Mutations in a nanobody designed against the Mycoplasmopsis pulmonis ribonuclease P protein component

The site on the ribonuclease P protein component of Mycoplasmopsis pulmonis posed a mixed chemical problem: nonpolar side chains that favor burial lay among lysines, arginines and polar groups that are costly to strip of water. Nothing was measured, and all structures and effects described here came from computational prediction.

Target sequence: MKKIYHIRKNWEFQAIINSKRQVISKNLIFYYQRNNTFKIGVSIPKKFAGAVKRNFYKRQIMAILRDIQDLTNLEYKIVMIVRKNFMALDFLEKKKEIQKMLERFKNEKRK

Starting nanobody sequence: EVQLVESGGGLVQPGGSLRLSCAASGYTGIFLNMGWYRQAPGKGREFVAAIFDDGDTYYADSVKGRFTISRDNSKNTVYLQMNSLRAEDTAVYYCAAVKEGYNEYDYWGQGTQVTVSS

The predicted pose of the binder on its target:
Amino acid sequence: MKKIYHIRKNWEFQAIINSKRQVISKNLIFYYQRNNTFKIGVSIPKKFAGAVKRNFYKRQIMAILRDIQDLTNLEYKIVMIVRKNFMALDFLEKKKEIQKMLERFKNEKRK
Amino acid sequence: EVQLVESGGGLVQPGGSLRLSCAASGYTGIFLNMGWYRQAPGKGREFVAAIFDDGDTYYADSVKGRFTISRDNSKNTVYLQMNSLRAEDTAVYYCAAVKEGYNEYDYWGQGTQVTVSS
Repeated sequence: MKKIYHIRKNWEFQAIINSKRQVISKNLIFYYQRNNTFKIGVSIPKKFAGAVKRNFYKRQIMAILRDIQDLTNLEYKIVMIVRKNFMALDFLEKKKEIQKMLERFKNEKRK
Repeated sequence: EVQLVESGGGLVQPGGSLRLSCAASGYTGIFLNMGWYRQAPGKGREFVAAIFDDGDTYYADSVKGRFTISRDNSKNTVYLQMNSLRAEDTAVYYCAAVKEGYNEYDYWGQGTQVTVSS
């Protein structure tokens, strides 16, 4: 297994968010930058849940990320901002949503 | 063709207020997301605020509590109310929009200058 490295420091979150590079959907916002090693940080806004539930949802999302094949092959660091509608999805639906967002990072001919 | 046009910029004293507007034309639907970025001289572009079609809002930490984003879907217009302005808010402010999900901001305005100076 490839270890998933996490973005934990606020300054790194803010640096990635301040880039103009993002993918937006109804359920998720991904801010991203190129990076030799895959890193990901998950943010669940406090307006959606208290601390205990946010920790539960973060653990659930981390389990989903471990279940995504070839995720750690991506040469990006990503900040994932979770919207309320995403948390209502079941495990498979959440996984599909994340995978659809990640299609942006495959070898795209444009840009 | 989609066009975004910002207005409402200007010169203001520290502690003052401005309201920016961004009107969209060339699209009859509701944008999934509209937002504001800013760029100060010699610096990179910085996220300010964004609002989704359902009214859900997101703010950069540096403006939280001072700026308010809102939208009027009937006019395809997004607003940025900027209160308690500081010198570090001086920048060109750009409007941006996303039509549909799983996309980047594909539409950008030309920008409006905000200058906070005594």

Residues are numbered sequentially along each chain, without an antibody numbering scheme. Each step mutated the binder and was compared with the parent sequence, meaning the best design up to that point.

The first step combined D56Y and Y102K. In CDR2, D56 had formed salt bridges with target K47 and R83. In CDR3, Y102 had paired backbones with target I24, rested against S25, E97, K100 and M101, and hydrogen-bonded to E97. Once both mutations were in the sequence, predicted affinity was far lower. No reliable binding pose emerged. Lost charge pairing, lost aromatic packing or both may have been responsible.

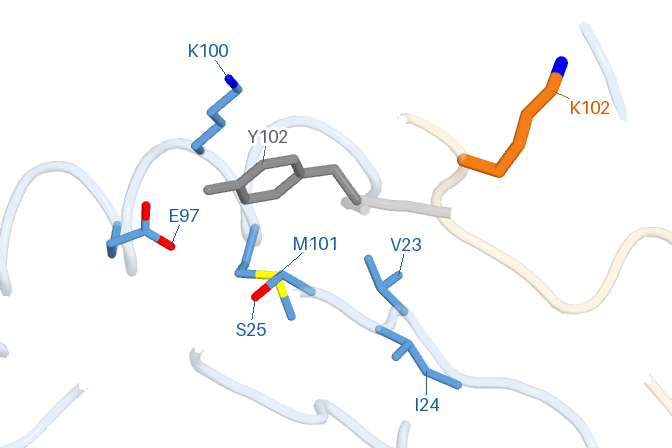
Y102K laid onto the parent's pose near target I24, E97 and M101, with the old side chain gray, the new one orange and target residues blue. Each close-up shows one of several predicted models, with close polar atoms joined by dashes; the text goes by what most predictions agree on, which may be fewer bonds.

Next came Y58L and Y105H. Y58 in CDR2 had lain against target I29 and I81, and Y105 in CDR3 against target Q22 and I24. Together the mutations were predicted to hurt binding severely, and the binder could not be placed with confidence. Smaller side chains may have covered these isoleucines less well.

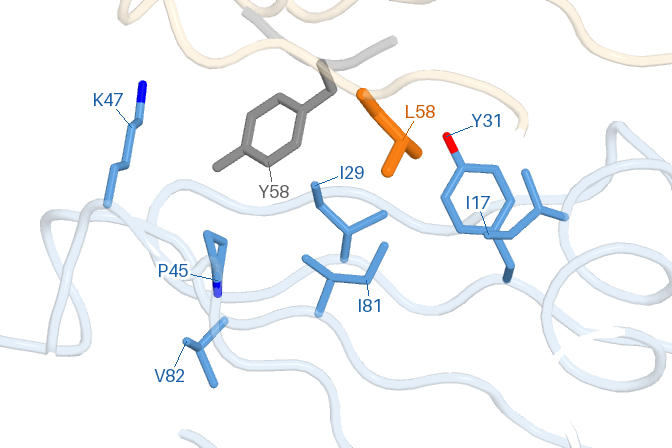
Y58L with target I29, Y31 and I81.

N103W and E104T altered neighbors in CDR3. N103 had shared a backbone hydrogen bond with target I24, while E104 had contacted target Q22, hydrogen-bonded to Y32 and formed a salt bridge with R104. When both were made, modelled binding fell sharply, leaving no dependable pose. A bulky tryptophan or a branched threonine might have disturbed the backbone pairing.

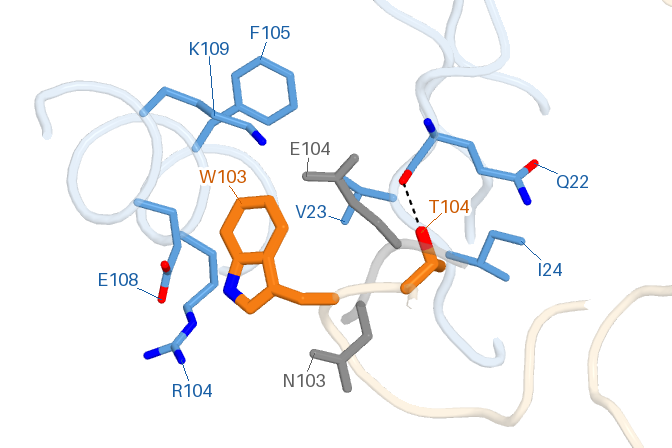
N103W and E104T with target Q22, I24 and R104.

L32M changed a CDR1 leucine that had rested on target S25 and K26. Applied to this binder, it was predicted to be highly detrimental. The pose became uncertain, and the contacts did not explain so large an effect from a conservative exchange.

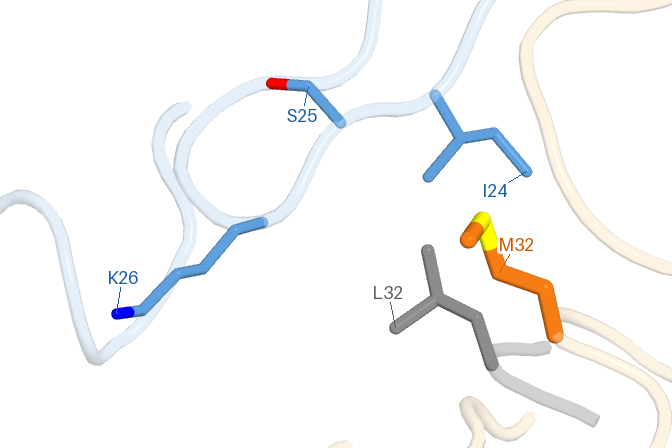
L32M with target I24, S25 and K26.

M34F replaced a CDR1 residue with no consistent target contact. The variant's computed binding was much weaker than the parent's, with no trustworthy pose. Since this position usually faces a nanobody's core, the ring may have displaced the binding loops indirectly.

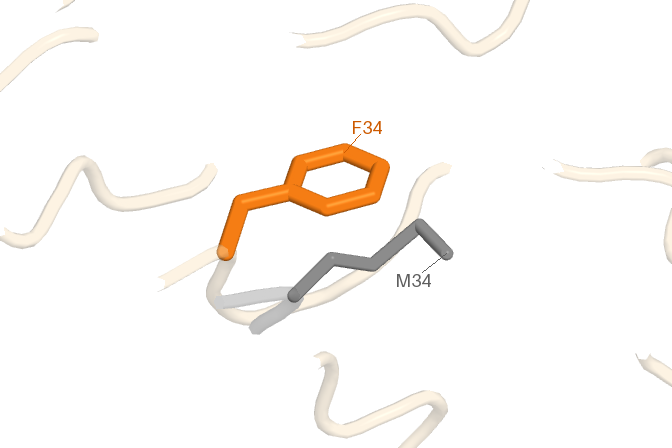
M34F, with no target residue close enough to be drawn.

The following step paired F52L with Y102G. F52 in CDR2 had packed against target I24, I29 and R83, and Y102 had spanned target I24, S25 and the helix bearing E97. The predicted consequence was greatly weakened binding, without a well-defined complex. Two aromatic surfaces were lost, and glycine may also have loosened CDR3.

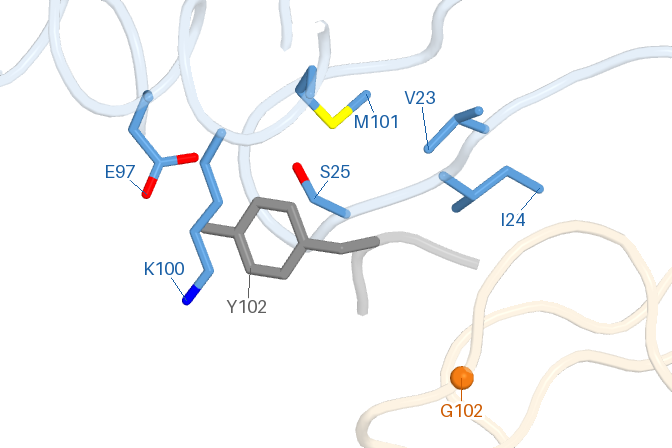
Y102G laid onto the parent's pose near target I24, E97 and M101.

N33F and Y102S changed a CDR1 asparagine that had touched target I24 and the tyrosine lying against target E97, K100 and M101. With both in place, expected affinity was far lower and the pose unresolved. Serine was probably too short to reach that helix, although crowding by phenylalanine could also have mattered.

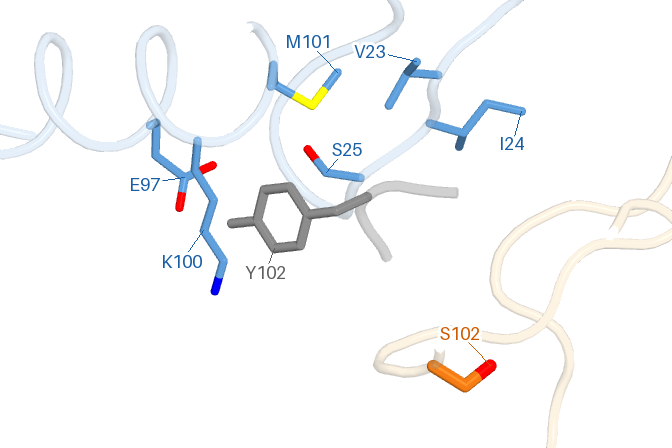
Y102S laid onto the parent's pose near target S25, E97 and K100.

T57Y and Y58R were both in CDR2, where the T57 backbone had hydrogen-bonded to target K47 and Y58 had covered target I29 and I81. The pair was predicted to harm binding badly, and no convincing pose was found. Arginine plausibly suited neither the isoleucines nor the basic surroundings, but its effect was not isolated.

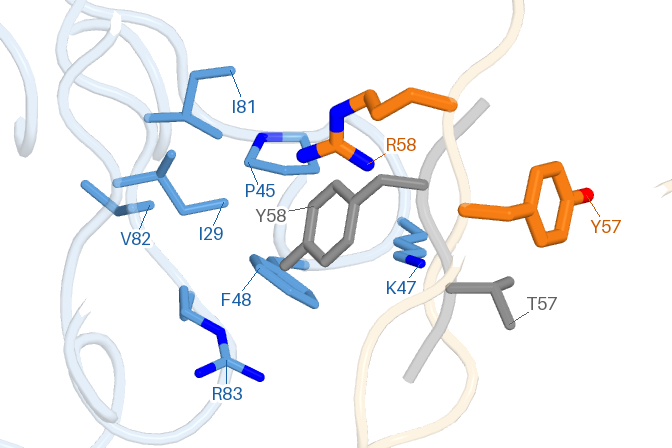
T57Y and Y58R with target I29, K47, I81 and R83.

L32N returned to the leucine beside target S25 and K26. When it was made, predicted binding dropped steeply and the binder's placement became unreliable. Asparagine is polar, but nonpolar methionine had also fared poorly, so polarity alone was an insufficient explanation.

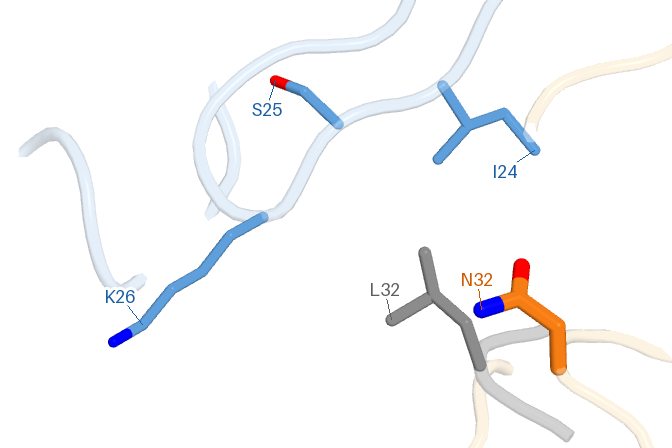
L32N with target I24, S25 and K26.

Y58E and E104P replaced the tyrosine on target I29 and I81 and the glutamate engaging target Q22, Y32 and R104. Applied together, they were predicted to be strongly detrimental, with no credible pose. Charge against the isoleucines may have been costly, and proline may have distorted CDR3.

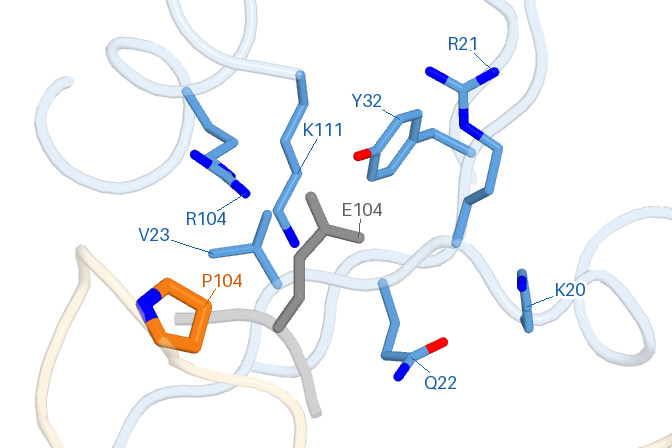
E104P laid onto the parent's pose near target Q22, Y32 and R104.

E104S changed only that glutamate, with its contact to target Q22, hydrogen bond to Y32 and salt bridge to R104. The variant's predicted binding was stronger than the parent's. S104 gave up the latter two interactions but hydrogen-bonded to target Q22, including its backbone. A small polar residue apparently fitted here well enough to outweigh the lost salt bridge. This variant became the parent sequence.

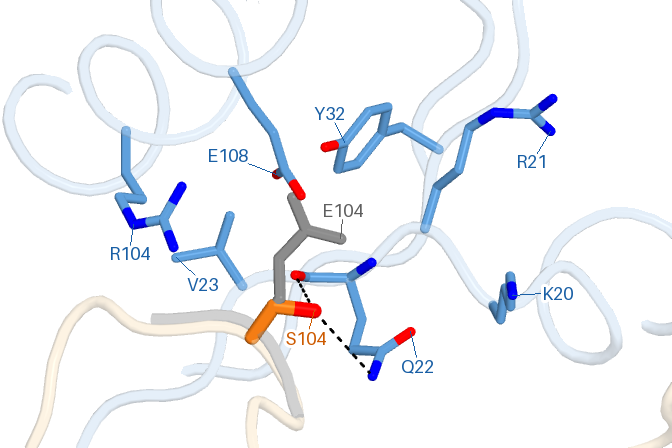
E104S with target Q22, Y32 and R104.

D53I removed a CDR2 aspartate that had initially formed a salt bridge with target K26 but only grazed it in the current parent. The computed consequence was much weaker binding, with no secure pose. So slight a contact did not explain this, though aspartate may have supported the CDR2 turn or offset nearby positive charge.

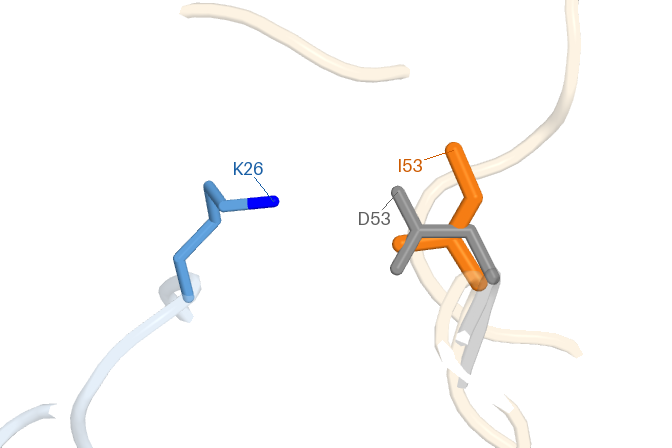
D53I laid onto the parent's pose near target K26.

N33A and G101N were then made together. N33 had lain against target I24, whereas G101 in CDR3 had only brushed target I24 and S25. Once both were present, predicted affinity was higher. A33 kept no steady contact, and binder S104 lost its bond to the target Q22 backbone, but N101 packed against target S25 and hydrogen-bonded to the backbone of K26. This new polar contact may have helped, although neither mutation was tested alone. Both were carried forward into the new parent sequence.

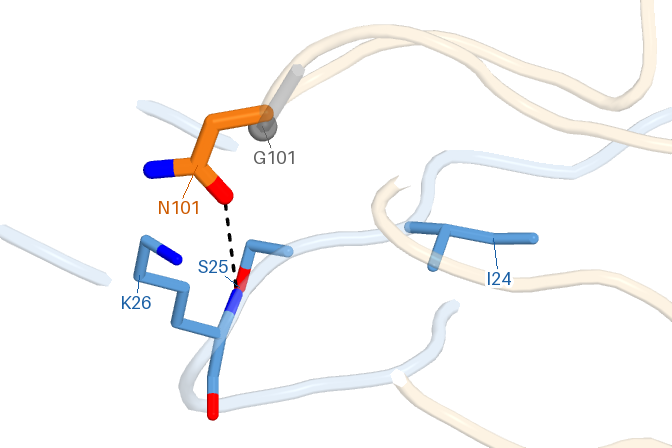
G101N with target I24, S25 and K26.

N101L and S104T changed the asparagine engaging target S25 and K26 and the serine resting on target Q22. They were predicted to hurt binding greatly, and the pose could not be established. Leucine lacks a hydrogen-bonding side chain and threonine adds a methyl group near the backbone, so either could have been at fault.

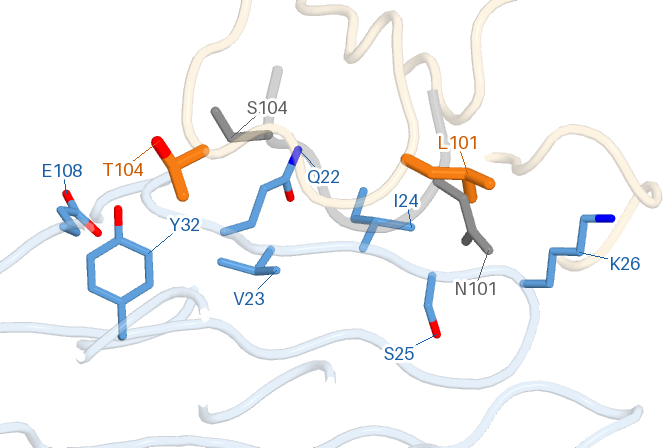
N101L and S104T with target Q22, S25 and K26.

N101D altered the same asparagine, which had touched target S25 and bonded to the K26 backbone. When it was made, modelled binding stayed about level. D101 kept both interactions and also packed against target K26. The similar shape probably preserved the fit, while the charge brought no evident gain. The parent retained N101.

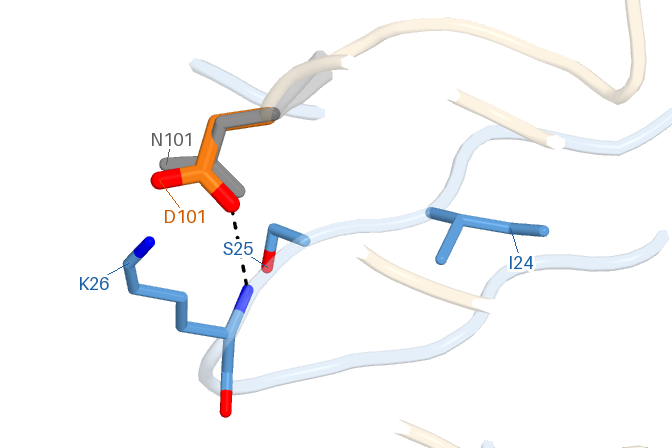
N101D with target I24, S25 and K26.

V98P and Y102R were both in CDR3. V98 had rested on target I24, and Y102 had by now added packing and a backbone hydrogen bond with target R104 to its earlier contacts. Applied to this binder, the pair was predicted to be severely detrimental, leaving the pose in doubt. Proline may have bent the loop, or arginine been repelled by target K100 and R104.

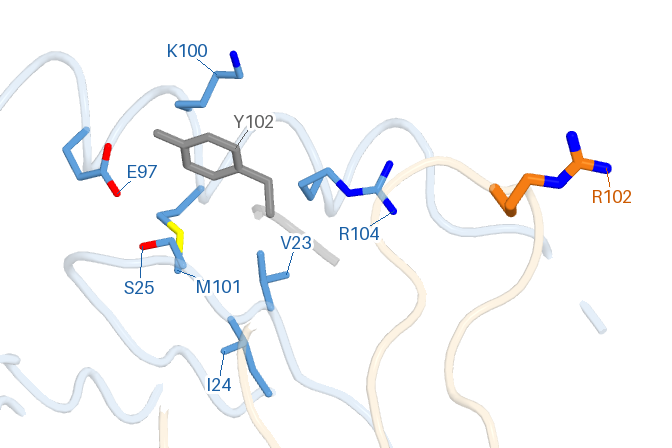
Y102R laid onto the parent's pose near target E97, K100 and R104.

L32F replaced the leucine that now lay against target I24 and S25. The variant's computed binding was on par with the parent's. F32 kept both contacts and reached target K26, while binder N103 lost a hydrogen bond to target R104, changes that may have cancelled. Leucine and phenylalanine are both nonpolar and less flexible than methionine, which might explain their tolerance, though methionine was tried in an earlier parent. L32 was retained.

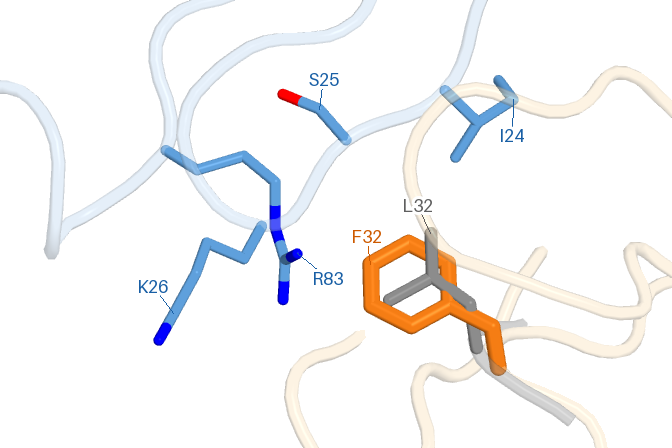
L32F with target I24, S25, K26 and R83.

E100Y changed a CDR3 glutamate that had made only marginal contact with target I24. The predicted consequence was drastically weakened binding, with no reliable pose. Direct contacts offered no explanation; loop shape or lost negative charge may have been involved.

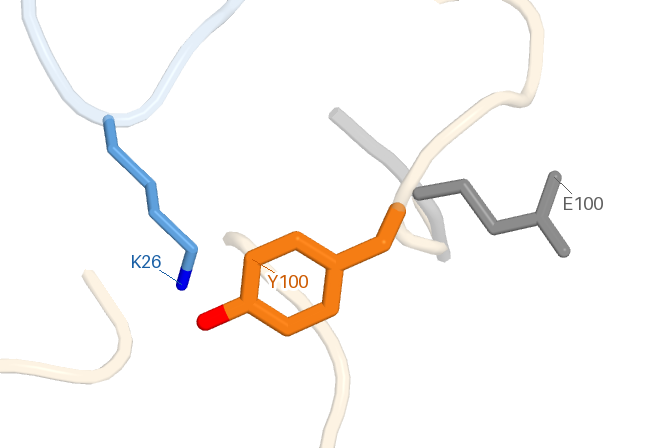
E100Y laid onto the parent's pose near target K26.

D54S and D56I removed two CDR2 carboxylates. Both had formed salt bridges with target R83, and D56 had also paired with target K47 and touched F48. With both mutations present, expected affinity was far lower and the binder had no dependable placement. The basic patch was probably left without charge partners, though the two losses could not be separated.

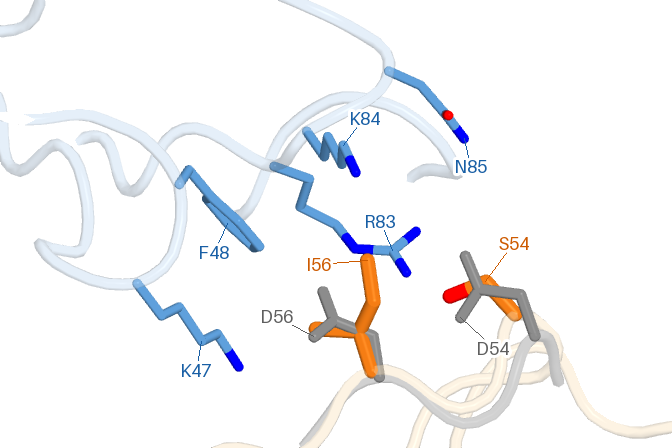
D54S and D56I laid onto the parent's pose near target K47, F48 and R83.

The best design overall carried N33A, G101N and E104S. It was predicted to bind better than the starting nanobody, with a moderately confident interface.

Final nanobody sequence: EVQLVESGGGLVQPGGSLRLSCAASGYTGIFLAMGWYRQAPGKGREFVAAIFDDGDTYYADSVKGRFTISRDNSKNTVYLQMNSLRAEDTAVYYCAAVKENYNSYDYWGQGTQVTVSS

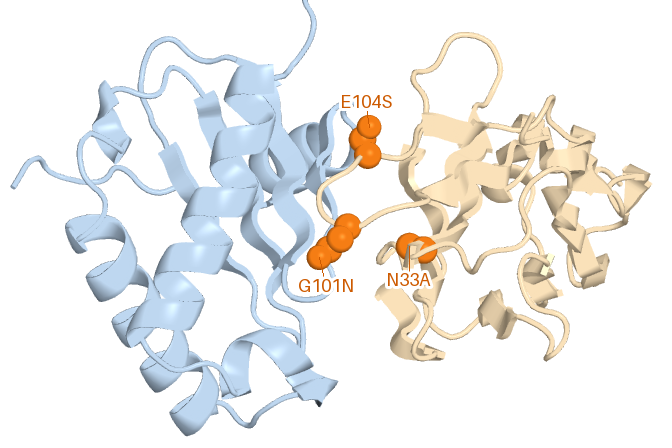
The whole final complex, with the target pale blue, the binder pale orange and side chains that differ from the start as orange spheres.

The predictions favored a binder that paired its backbone with target I24 through positions 102 and 103 and surrounded that isoleucine with L32, F52, V98 and Y105. Aromatic residues appeared suited to covering target I29 and I81 (binder F52 and Y58) and the E97 to R104 helix (binder Y102), and binder D54 and D56 complemented target K47 and R83. These aromatic and acidic residues were only ever replaced in double mutants, so their individual importance remained an inference.

Small polar side chains were favored along CDR3: serine at 104 beside target Q22, and asparagine or aspartate at 101 beside target S25 and K26. Binder position 32 accepted leucine or phenylalanine. The predictions argued against methionine or asparagine there, against stripping the CDR2 carboxylates or interface rings, and against M34F, D53I and E100Y, even though those three positions had little or no direct contact with the target when mutated.